# Reading a nanobody interface: mutations against a DUF2605 protein

The starting design is a nanobody (VHH) modelled against a largely helical surface of its target, a DUF2605 domain-containing protein from Cyanobacteriota.

Target sequence: MPPDHPDNEADTQATLLAQVLSPLLDDFQYWFQRSLTLLEAGPLQGTSAEDQAKLLTRVQQAMAETQTAASLLAVTDGQVGVDPAQVMHWHALVAECWVVARRHRSLSS

Starting design: QLQLVESGGGLVQAGGSMRLSCAASRNSFPIYMGWHRQAPGKQRELVAKIVRERIYYADSVKGRFTISRDNTKNTVYLQMNSLKVEDTAVYYCAAVPILSLRPYWGQGTQVTVSS

This is the structural model for those sequences.
Amino acid sequence: MPPDHPDNEADTQATLLAQVLSPLLDDFQYWFQRSLTLLEAGPLQGTSAEDQAKLLTRVQQAMAETQTAASLLAVTDGQVGVDPAQVMHWHALVAECWVVARRHRSLSS
Amino acid sequence: QLQLVESGGGLVQAGGSMRLSCAASRNSFPIYMGWHRQAPGKQRELVAKIVRERIYYADSVKGRFTISRDNTKNTVYLQMNSLKVEDTAVYYCAAVPILSLRPYWGQGTQVTVSS
């Protein structure tokens, strides 16, 4: 039964990549969902209505992108990866949402 | 080329403590850092990981093991307390830089817990 043996390097690498990418995509979806909840709850202090609407649209798009990437990863058993440039974009967007959230909290007290 | 250097393994009696270290050869801005282990005849399994900023533990080690990092030294740690014979394994460090999303692995360090 060599294909299922723990020493199969090719299967181990594909499995380990999926082990990293799946939780990474879950982490992005978690923060994007929290950001959507905040952005949809009402006007944010310290952010114009126009900038809030633009950010909401960007987060909605990123959520859809991460959901699509997660589906592709699952359907292909880890054979389809994720573009590092896309991950950098999602990473920066989460950070931007945190800045907006912190600004809102500080001005609302 | 990112290199991971593991240290801290060895022999310890059950109930004892041990700290593993994994130093990266350069700052790679890792989006994933983790510890995995492989016991003889078993598949490699997750022990603990940091994914972006969230920490996860395998159920078998919760409350006994703590993962942490020191960004100034590009180093991730695994503090292992209340060690059990079942924790005997080769422990591997893994890191994934954000710019490449390619996993890098250390060569492993043996942890042996004797009764």
């Amino acid at each position: 039964m060599p294909p299922d043996h723990p020493d199969n390097e090719a299967d181990t690498q594909a499995t380990l990549l999926a082990q990293v990418l799946s939780p990474l995509l879950d982490d992005f979806q978690y923060w994007f969902q929290r950001s959507l909840t905040l952005l949809e709850a009402g006007p944010l202090q310290g952010t114009s209505a126009e900038d809030q609407a633009k950010l909401l649209t960007r987060v909605q798009q990123a959520m859809a992108e991460t959901q699509t990437a997660a589906s592709l990863l699952a359907v292909t058993d880890g054979q389809v990866g994720v573009d590092p440039a896309q991950v950098m974009h999602w990473h920066a967007l989460v950070a931007e949402c945190w800045v907006v959230a912190r600004r809102h909290r500080s001005l609302s007290s | 080329q990112l290199q991971l250097v593991e240290s801290g393994g060895g022999l310890v009696q059950a109930g004892g403590s041990m700290r593993l270290s994994c130093a990266a050869s350069r700052n790679s801005f890792p989006i994933y850092m983790g510890w995995h282990r492989q016991a003889p005849g078993k598949q490699r399994e997750l022990v603990a990981k940091i994914v972006r900023e969230r920490i996860y533990y395998a159920d078998s080690v919760k409350g006994r093991f703590t993962i942490s990092r020191d960004n100034t030294k590009n180093t991730v740690y695994l503090q292992m307390n209340s060690l059990k014979v079942e924790d005997t394994a080769v422990y591997y460090c893994a890191a994934v830089p954000i710019l490449s999303l390619r996993p890098y692995w250390g060569q492993g360090t043996q942890v042996t817990v004797s009764s």

Numbering runs sequentially along each chain, with no antibody scheme. The binder's Ile31 and Tyr32 in CDR1 and Val51 in CDR2 cover a hydrophobic strip of target Val20, Pro23 and Leu24. Arg52 and Arg54 in CDR2 form salt bridges with target Asp27. In CDR3, Ile98, Leu99 and Leu101 lie over target Pro84, Val87, Met88 and His91, while framework Trp105 meets target Leu16.

All structures and outcomes here are computed, with each verdict coming from a predicted interface and none from an assay.

## Trial 1: P103L

Problem: What happens when the binder's Pro103, in CDR3, becomes leucine?

Solution: The variant ranks worse than the start. Pro103 only grazes target Gln13 and Leu17, and the mutant cannot be placed reliably. Proline's rigidity may help shape this version of the loop.

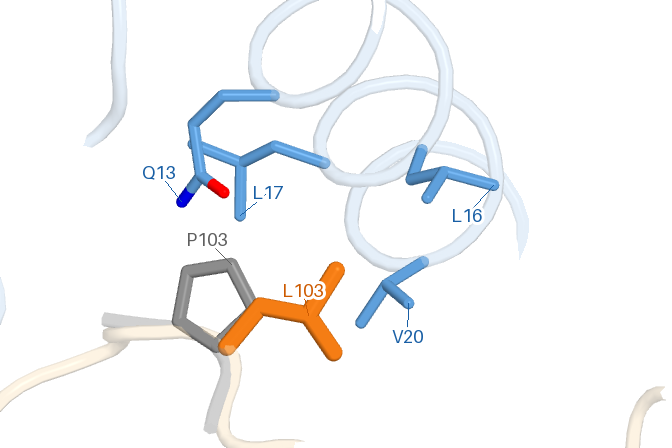
P103L is shown near target Gln13, Leu16, Leu17 and Val20, with the old side chain gray, the new one orange and target residues blue. These views use one predicted model apiece and draw its polar contacts as dashes; the text counts only contacts that most of the models share.

## Trial 2: S100F

Problem: How does phenylalanine fare in place of Ser100 in CDR3?

Solution: It is expected to reduce affinity sharply. Serine brushes target Pro84, whereas the mutant has no dependable pose. A bulky ring may be hard to accommodate in this part of the loop.

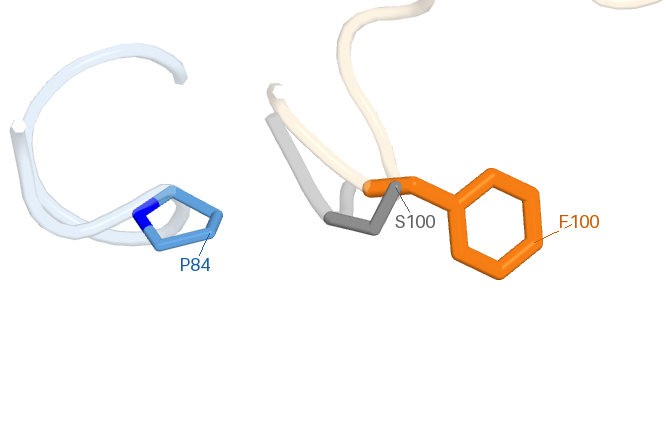
S100F is shown beside target Pro84.

## Trial 3: Y32I/V96W

Problem: What if CDR1 trades Tyr32 for isoleucine while CDR3 trades Val96 for tryptophan?

Solution: The pair scores far below the start. Tyr32 rests on target Val20, which Val96 just reaches, and the mutant's placement is uncertain. Shrinking one side chain and enlarging the other may spoil their fit around that valine, but their effects cannot be separated.

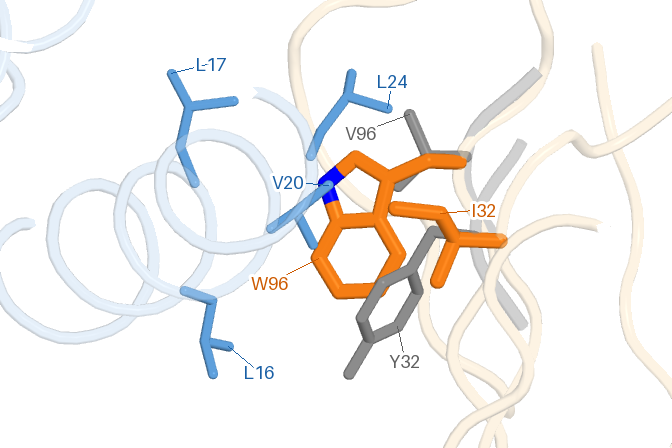
Y32I/V96W is laid onto the earlier pose, near target Leu16, Leu17, Val20 and Leu24.

## Trial 4: I31P/I98L

Problem: How does the binder respond to proline for Ile31 in CDR1 and leucine for Ile98 in CDR3?

Solution: It is expected to be a much weaker binder. Ile31 sits against target Leu24, and Ile98 against target Val87, Met88 and His91. No trustworthy pose emerges afterward. Both hydrophobic patches are altered at once, so either mutation could be responsible.

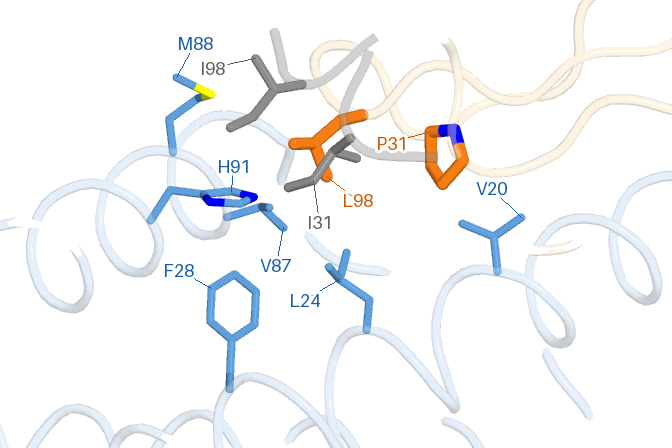
I31P/I98L appears among target Leu24, Val87, Met88 and His91.

## Trial 5: V51I/V96N

Problem: What follows when Val51 in CDR2 becomes isoleucine and Val96 in CDR3 becomes asparagine?

Solution: The variant ranks far worse, leaving the start as the running best. Val51 contacts target Pro23 and Leu24, and Val96 lies near target Val20. The new arrangement is unresolved, so crowding by isoleucine and an amide poorly suited to hydrophobic surroundings are only possibilities.

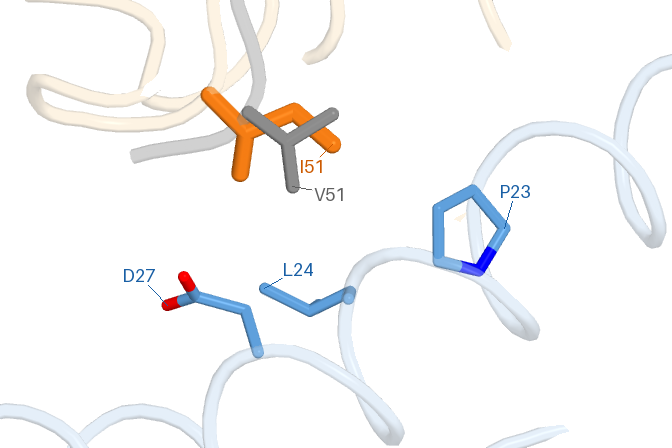
V51I is laid onto the earlier pose, beside target Pro23, Leu24 and Asp27.

## Trial 6: L99D/S100T

Problem: What do aspartate for Leu99 and threonine for Ser100 do in CDR3?

Solution: Together they are expected to enhance affinity, and the variant becomes the running best. Leu99 leans on target Met88, while Asp99 only skims that residue and target Pro84. Thr100 keeps serine's faint contact with the same proline. The contacts do not explain the gain, and neither mutation can take the credit alone.

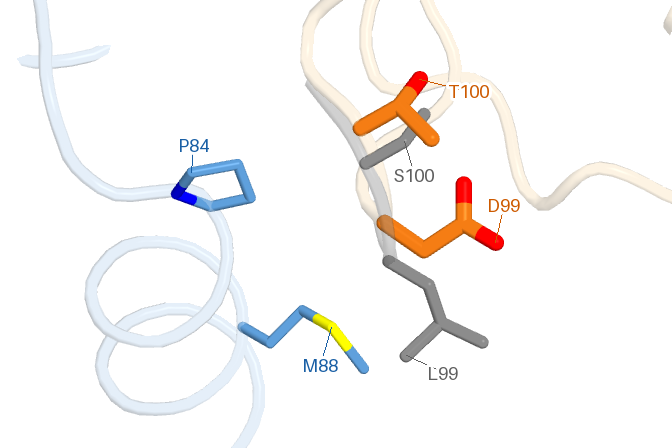
L99D/S100T is shown with target Pro84 and Met88.

## Trial 7: P30F

Problem: Does it matter if Pro30 in CDR1 becomes phenylalanine?

Solution: The mutation is computed to be favorable and is carried forward. Neither residue touches the target consistently, but the neighboring Phe29 now settles against target His91. The benefit may be indirect, with the replacement letting CDR1 adjust its shape.

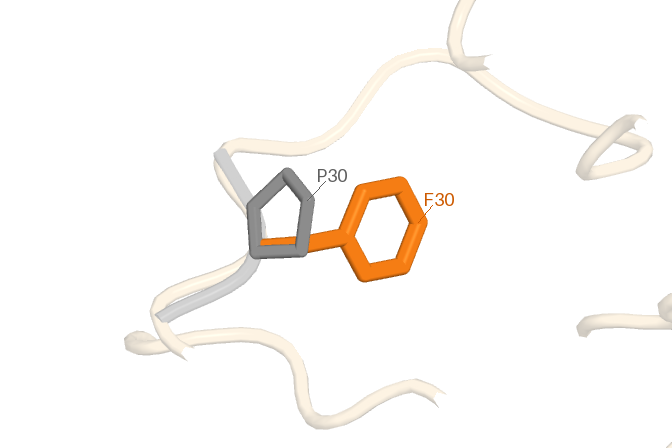
P30F is shown with no target residue close enough to draw.

## Trial 8: T100W

Problem: How does tryptophan compare with Thr100 in CDR3?

Solution: It scores far below the running best. Both residues make only glancing contact with target Pro84, so the large ring adds no useful packing. As with phenylalanine here, bulk may disturb the loop.

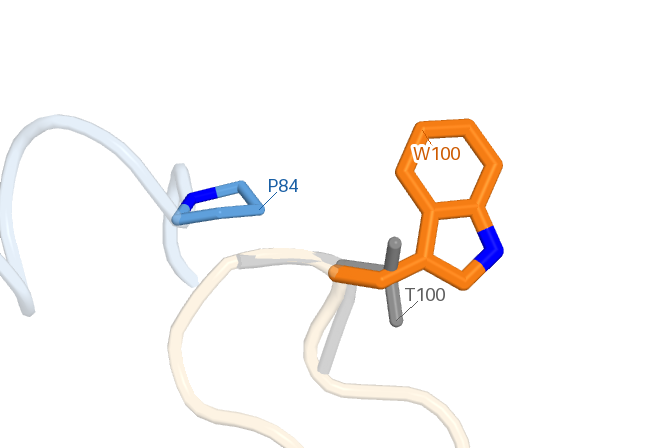
T100W appears next to target Pro84.

## Trial 9: R52P

Problem: What is the effect of replacing Arg52 in CDR2 with proline?

Solution: A large loss of affinity is expected. Arg52 lies along target Leu24, Phe28, His91 and Trp98 while pairing its charge with target Asp27. The mutant cannot be positioned with confidence. Proline has neither that reach nor that charge, and may also distort the backbone.

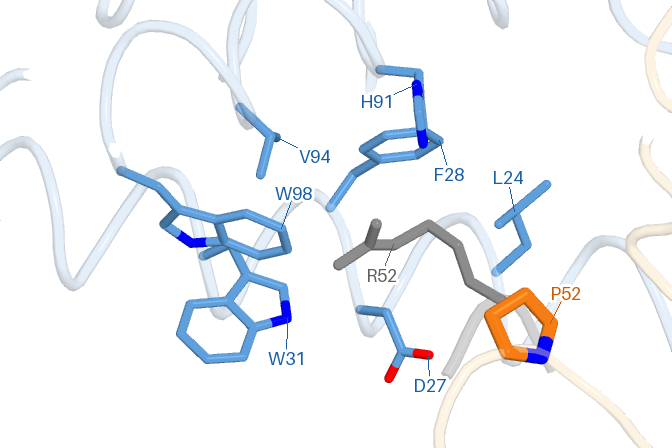
R52P is shown among target Leu24, Asp27, Phe28, His91 and Trp98.

## Trial 10: Y32L

Problem: Where does the design rank with leucine in place of Tyr32 in CDR1?

Solution: It ranks worse than the running best. Both side chains contact target Leu16 and Val20, so no lost partner explains the drop. Tyrosine's broad ring may simply cover them better.

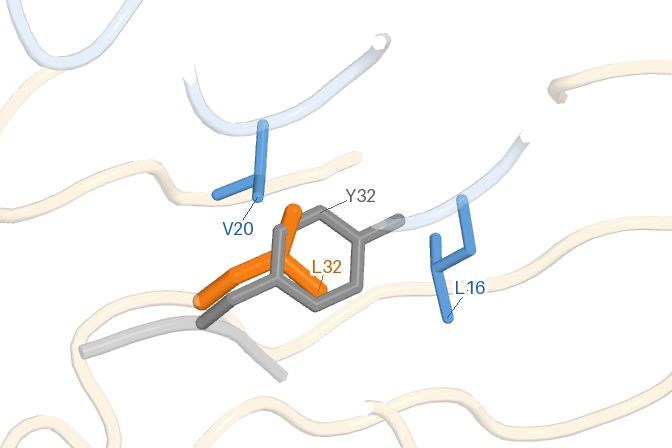
Y32L is shown against target Leu16 and Val20.

## Trial 11: I31Y

Problem: What if Ile31 in CDR1 becomes tyrosine?

Solution: This is computed to be strongly unfavorable. Isoleucine fits against target Leu24, whereas the tyrosine variant yields no reliable pose. A longer, polar-tipped side chain may not fit this hydrophobic spot.

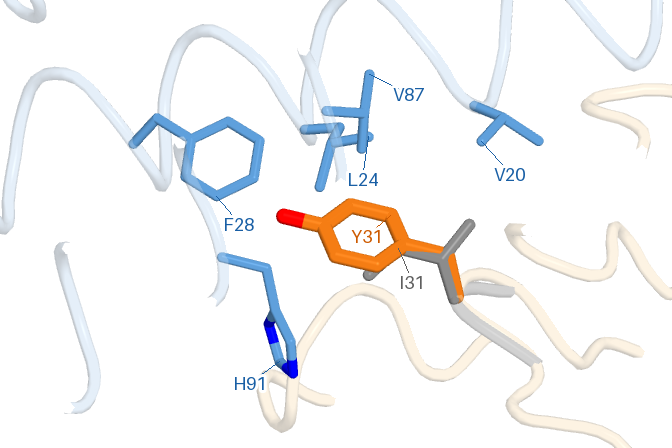
I31Y is laid onto the earlier pose, among target Val20, Leu24, Phe28, Val87 and His91.

## Trial 12: P103L

Problem: What does leucine for Pro103 in CDR3 do in a binder carrying P30F/L99D/S100T?

Solution: It scores above the running best and is kept. Pro103 contacts target Gln13, Leu16 and Leu17, with a backbone hydrogen bond to the glutamine. Leu103 instead lies on target Thr12, Thr15 and Leu16. The binder's Tyr32 and Trp105 leave target Leu16, but Tyr32 gains packing and Lys49 a hydrogen bond with target Gln19, and framework Arg44 reaches target Pro6.

Leucine seems to support a different set of contacts across the interface. Since the same mutation ranks worse in trial 1, its value depends on the surrounding sequence.

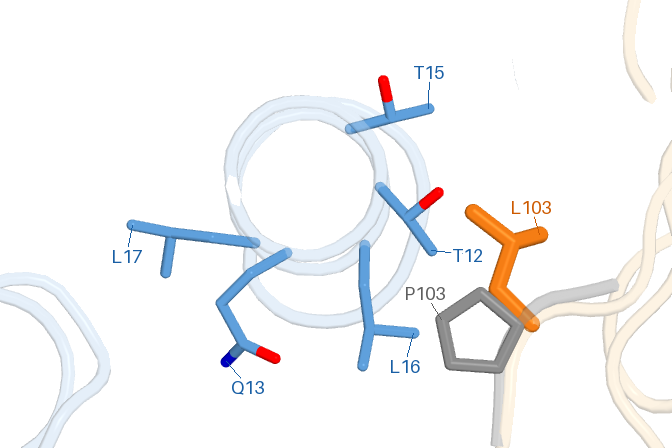
P103L is shown along target Thr12, Gln13, Thr15, Leu16 and Leu17.

## Trial 13: F29H

Problem: How does histidine serve in place of Phe29 in CDR1?

Solution: The variant is expected to be a far weaker binder. Either ring meets target His91, but the binder's Tyr32 and Lys49 lose their contacts with target Gln19. New hydrogen bonds, from Arg52 to target His91 and from Leu103 to target Gln13, apparently do not compensate. The more polar ring may change how the binder sits.

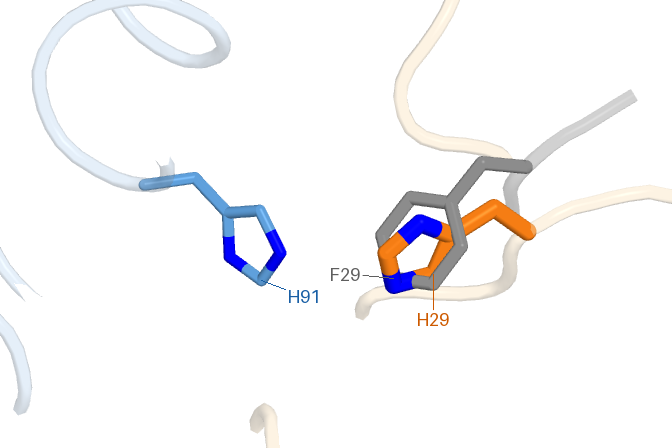
F29H appears beside target His91.

## Trial 14: T100E

Problem: What happens when Thr100 in CDR3 becomes a negatively charged glutamate?

Solution: The design ranks far worse. Contact with target Pro84 stays marginal, but the pose moves: Tyr32 and Lys49 lose contacts with target Gln19, and Arg44 leaves target Pro6. Glutamate's length or charge may reshape CDR3.

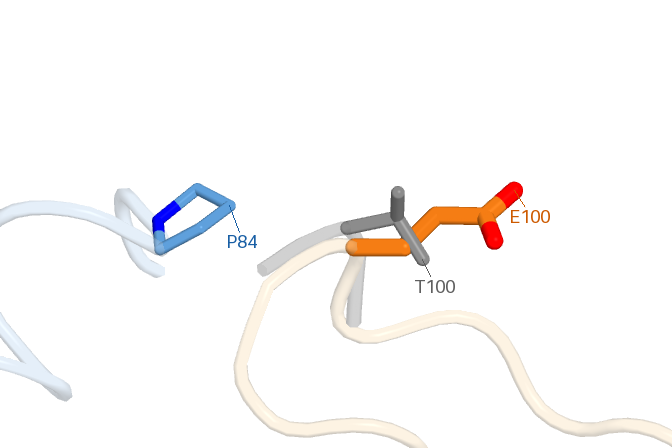
T100E is shown near target Pro84.

## Trial 15: R54L/L101W

Problem: How do leucine for Arg54 in CDR2 and tryptophan for Leu101 in CDR3 fare together?

Solution: They are expected to reduce affinity greatly. Leu54 touches target Asp27 but cannot keep the salt bridge. Trp101 retains target Pro84 and Val87 while exchanging target Val82 for Leu17 and Leu21, and the binder's Arg52 loses its packing with target His91. The missing charge, the added bulk or both may be to blame.

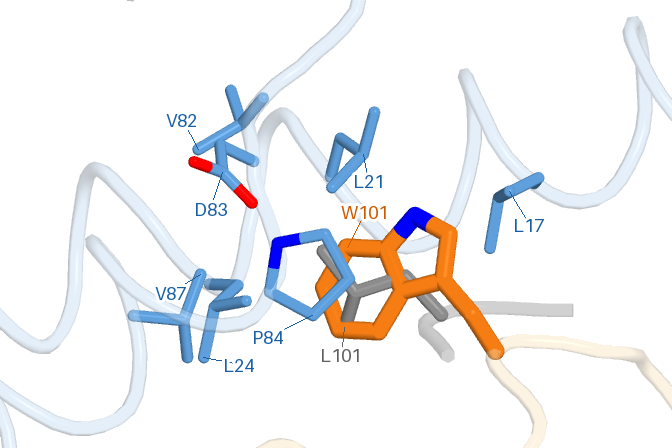
L101W is shown among target Leu17, Leu21, Val82, Pro84 and Val87.

## Trial 16: T100I/L103V

Problem: What if CDR3 takes isoleucine for Thr100 and valine for Leu103?

Solution: The pair scores far below the running best. Ile100, like threonine, hardly reaches target Pro84. Val103 gives up target Thr12 and Thr15 for proline's former contacts, and the binder shifts, losing contacts with target Gln19 and Pro6. Valine may be too short to hold leucine's arrangement, though Ile100 could also contribute.

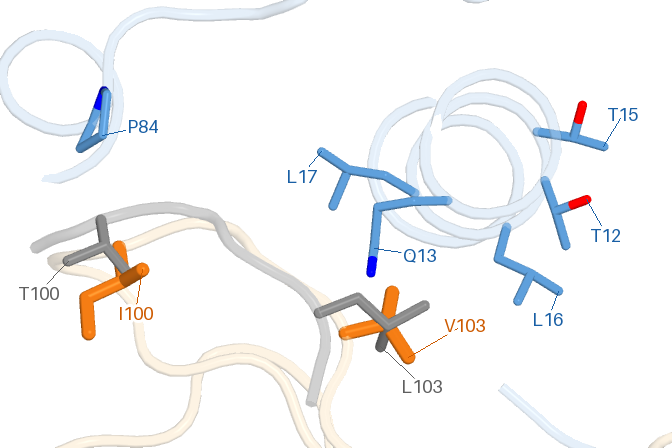
T100I/L103V appears with target Thr12, Gln13, Thr15, Leu16, Leu17 and Pro84.

## Trial 17: E53Y/R54Y

Problem: What comes of turning both Glu53 and Arg54 in CDR2 into tyrosine?

Solution: The result is computed to be highly unfavorable. Glu53 grazes target Trp98, and Tyr53 adds only a light touch on target His91. Tyr54 loses the salt bridge to target Asp27 and finds no lasting partner. The pose also moves, shedding contacts with target Gln19 and Pro6. The lost charge pair is a plausible cause, but is not tested alone.

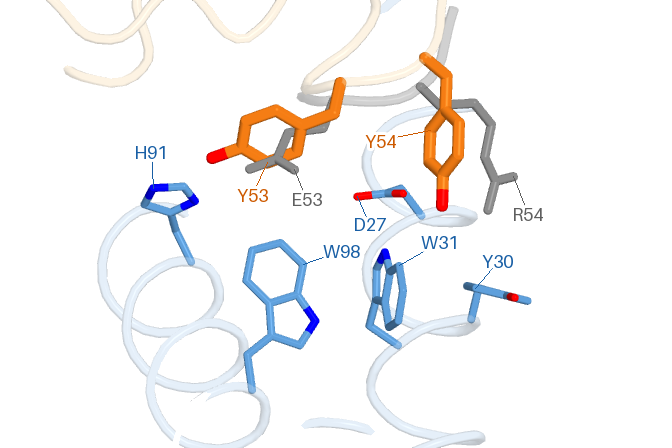
E53Y/R54Y is shown near target Asp27, Tyr30, Trp31, His91 and Trp98.

## Trial 18: E53D/L103A

Problem: What does shortening Glu53 in CDR2 to aspartate and Leu103 in CDR3 to alanine do?

Solution: It is expected to give a much weaker binder. Asp53 loses the faint contact with target Trp98. Ala103 keeps target Leu16 but trades target Thr12 and Thr15 for Gln13. Despite some gains elsewhere, the binder's Tyr32 and Lys49 lose contacts with target Gln19, and framework Tyr92 leaves target Pro6. The resemblance to trial 16 points toward position 103 without proving its role.

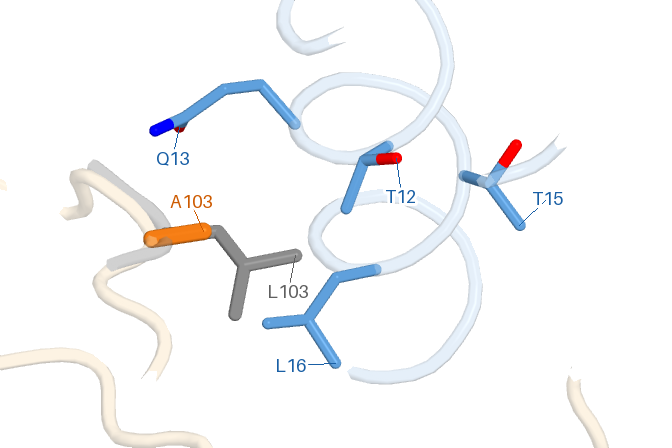
L103A is shown beside target Thr12, Gln13, Thr15 and Leu16.

## Trial 19: I31P/R52L

Problem: How does the design rank with proline for Ile31 in CDR1 and leucine for Arg52 in CDR2?

Solution: It ranks far worse. Both positions keep target Leu24 but lose target His91. Leu52 still meets target Phe28 and Asp27, without the salt bridge, and the binder's Tyr32 leaves target Gln19. Hydrophobic contact may be a poor substitute for arginine's charge, although the proline could share the blame.

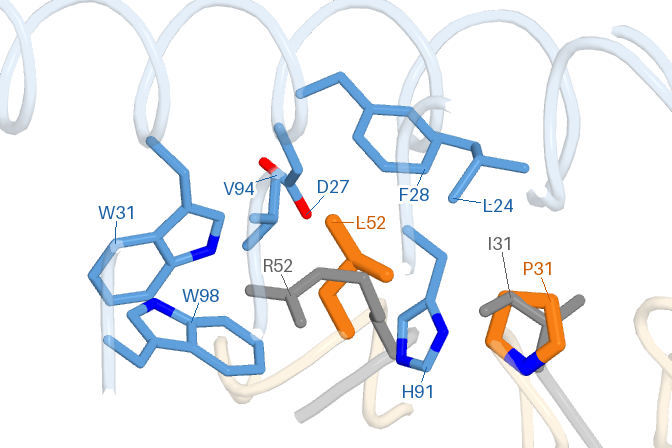
I31P/R52L appears among target Leu24, Asp27, Phe28 and His91.

## The final design

The overall best comes from trial 12. It carries P30F/L99D/S100T/P103L, ranks far better than the start and has a confidently predicted interface.

Final sequence: QLQLVESGGGLVQAGGSMRLSCAASRNSFFIYMGWHRQAPGKQRELVAKIVRERIYYADSVKGRFTISRDNTKNTVYLQMNSLKVEDTAVYYCAAVPIDTLRLYWGQGTQVTVSS

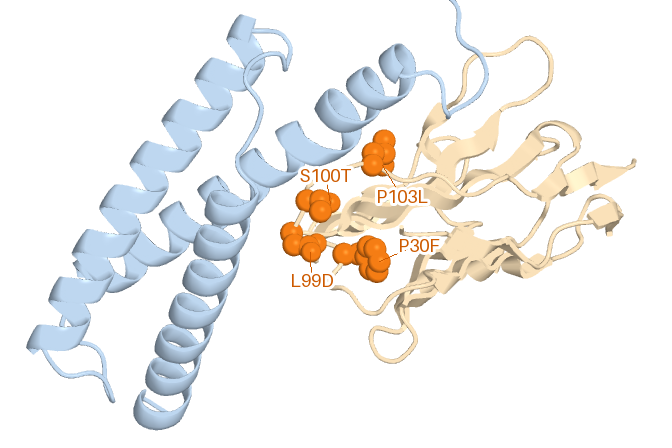
The whole final complex shows the target in pale blue and the binder in pale orange, with side chains that differ from the start as orange spheres.

## What this target wants from a binder

The predictions favor medium-sized hydrophobic side chains at the center: Ile31, Val51 and Val96 over the target's Val20 to Leu24 strip, and Ile98 and Leu101 around target Val87. Aromatic rings are preferred at binder Phe29, against target His91, and Tyr32, against target Gln19 and Val20. Target Asp27 is matched by the positive charges of binder Arg52 and Arg54.

With Phe30, Asp99 and Thr100 in place, the binder's position 103 favors leucine, lying on target Thr12, Thr15 and Leu16. In that pose, binder Lys49 hydrogen-bonds to target Gln19, framework Arg44 pairs with target Asp11, and framework Tyr92 and Trp105 meet target Pro6.

The predictions favor a small, uncharged polar residue at binder position 100 and disfavor aromatic rings or glutamate there. They also argue against tyrosine at 31, histidine at 29, leucine at 32 and removing either CDR2 arginine, although the evidence for positions 51, 54, 96, 98, 99 and 101 comes only from paired mutations.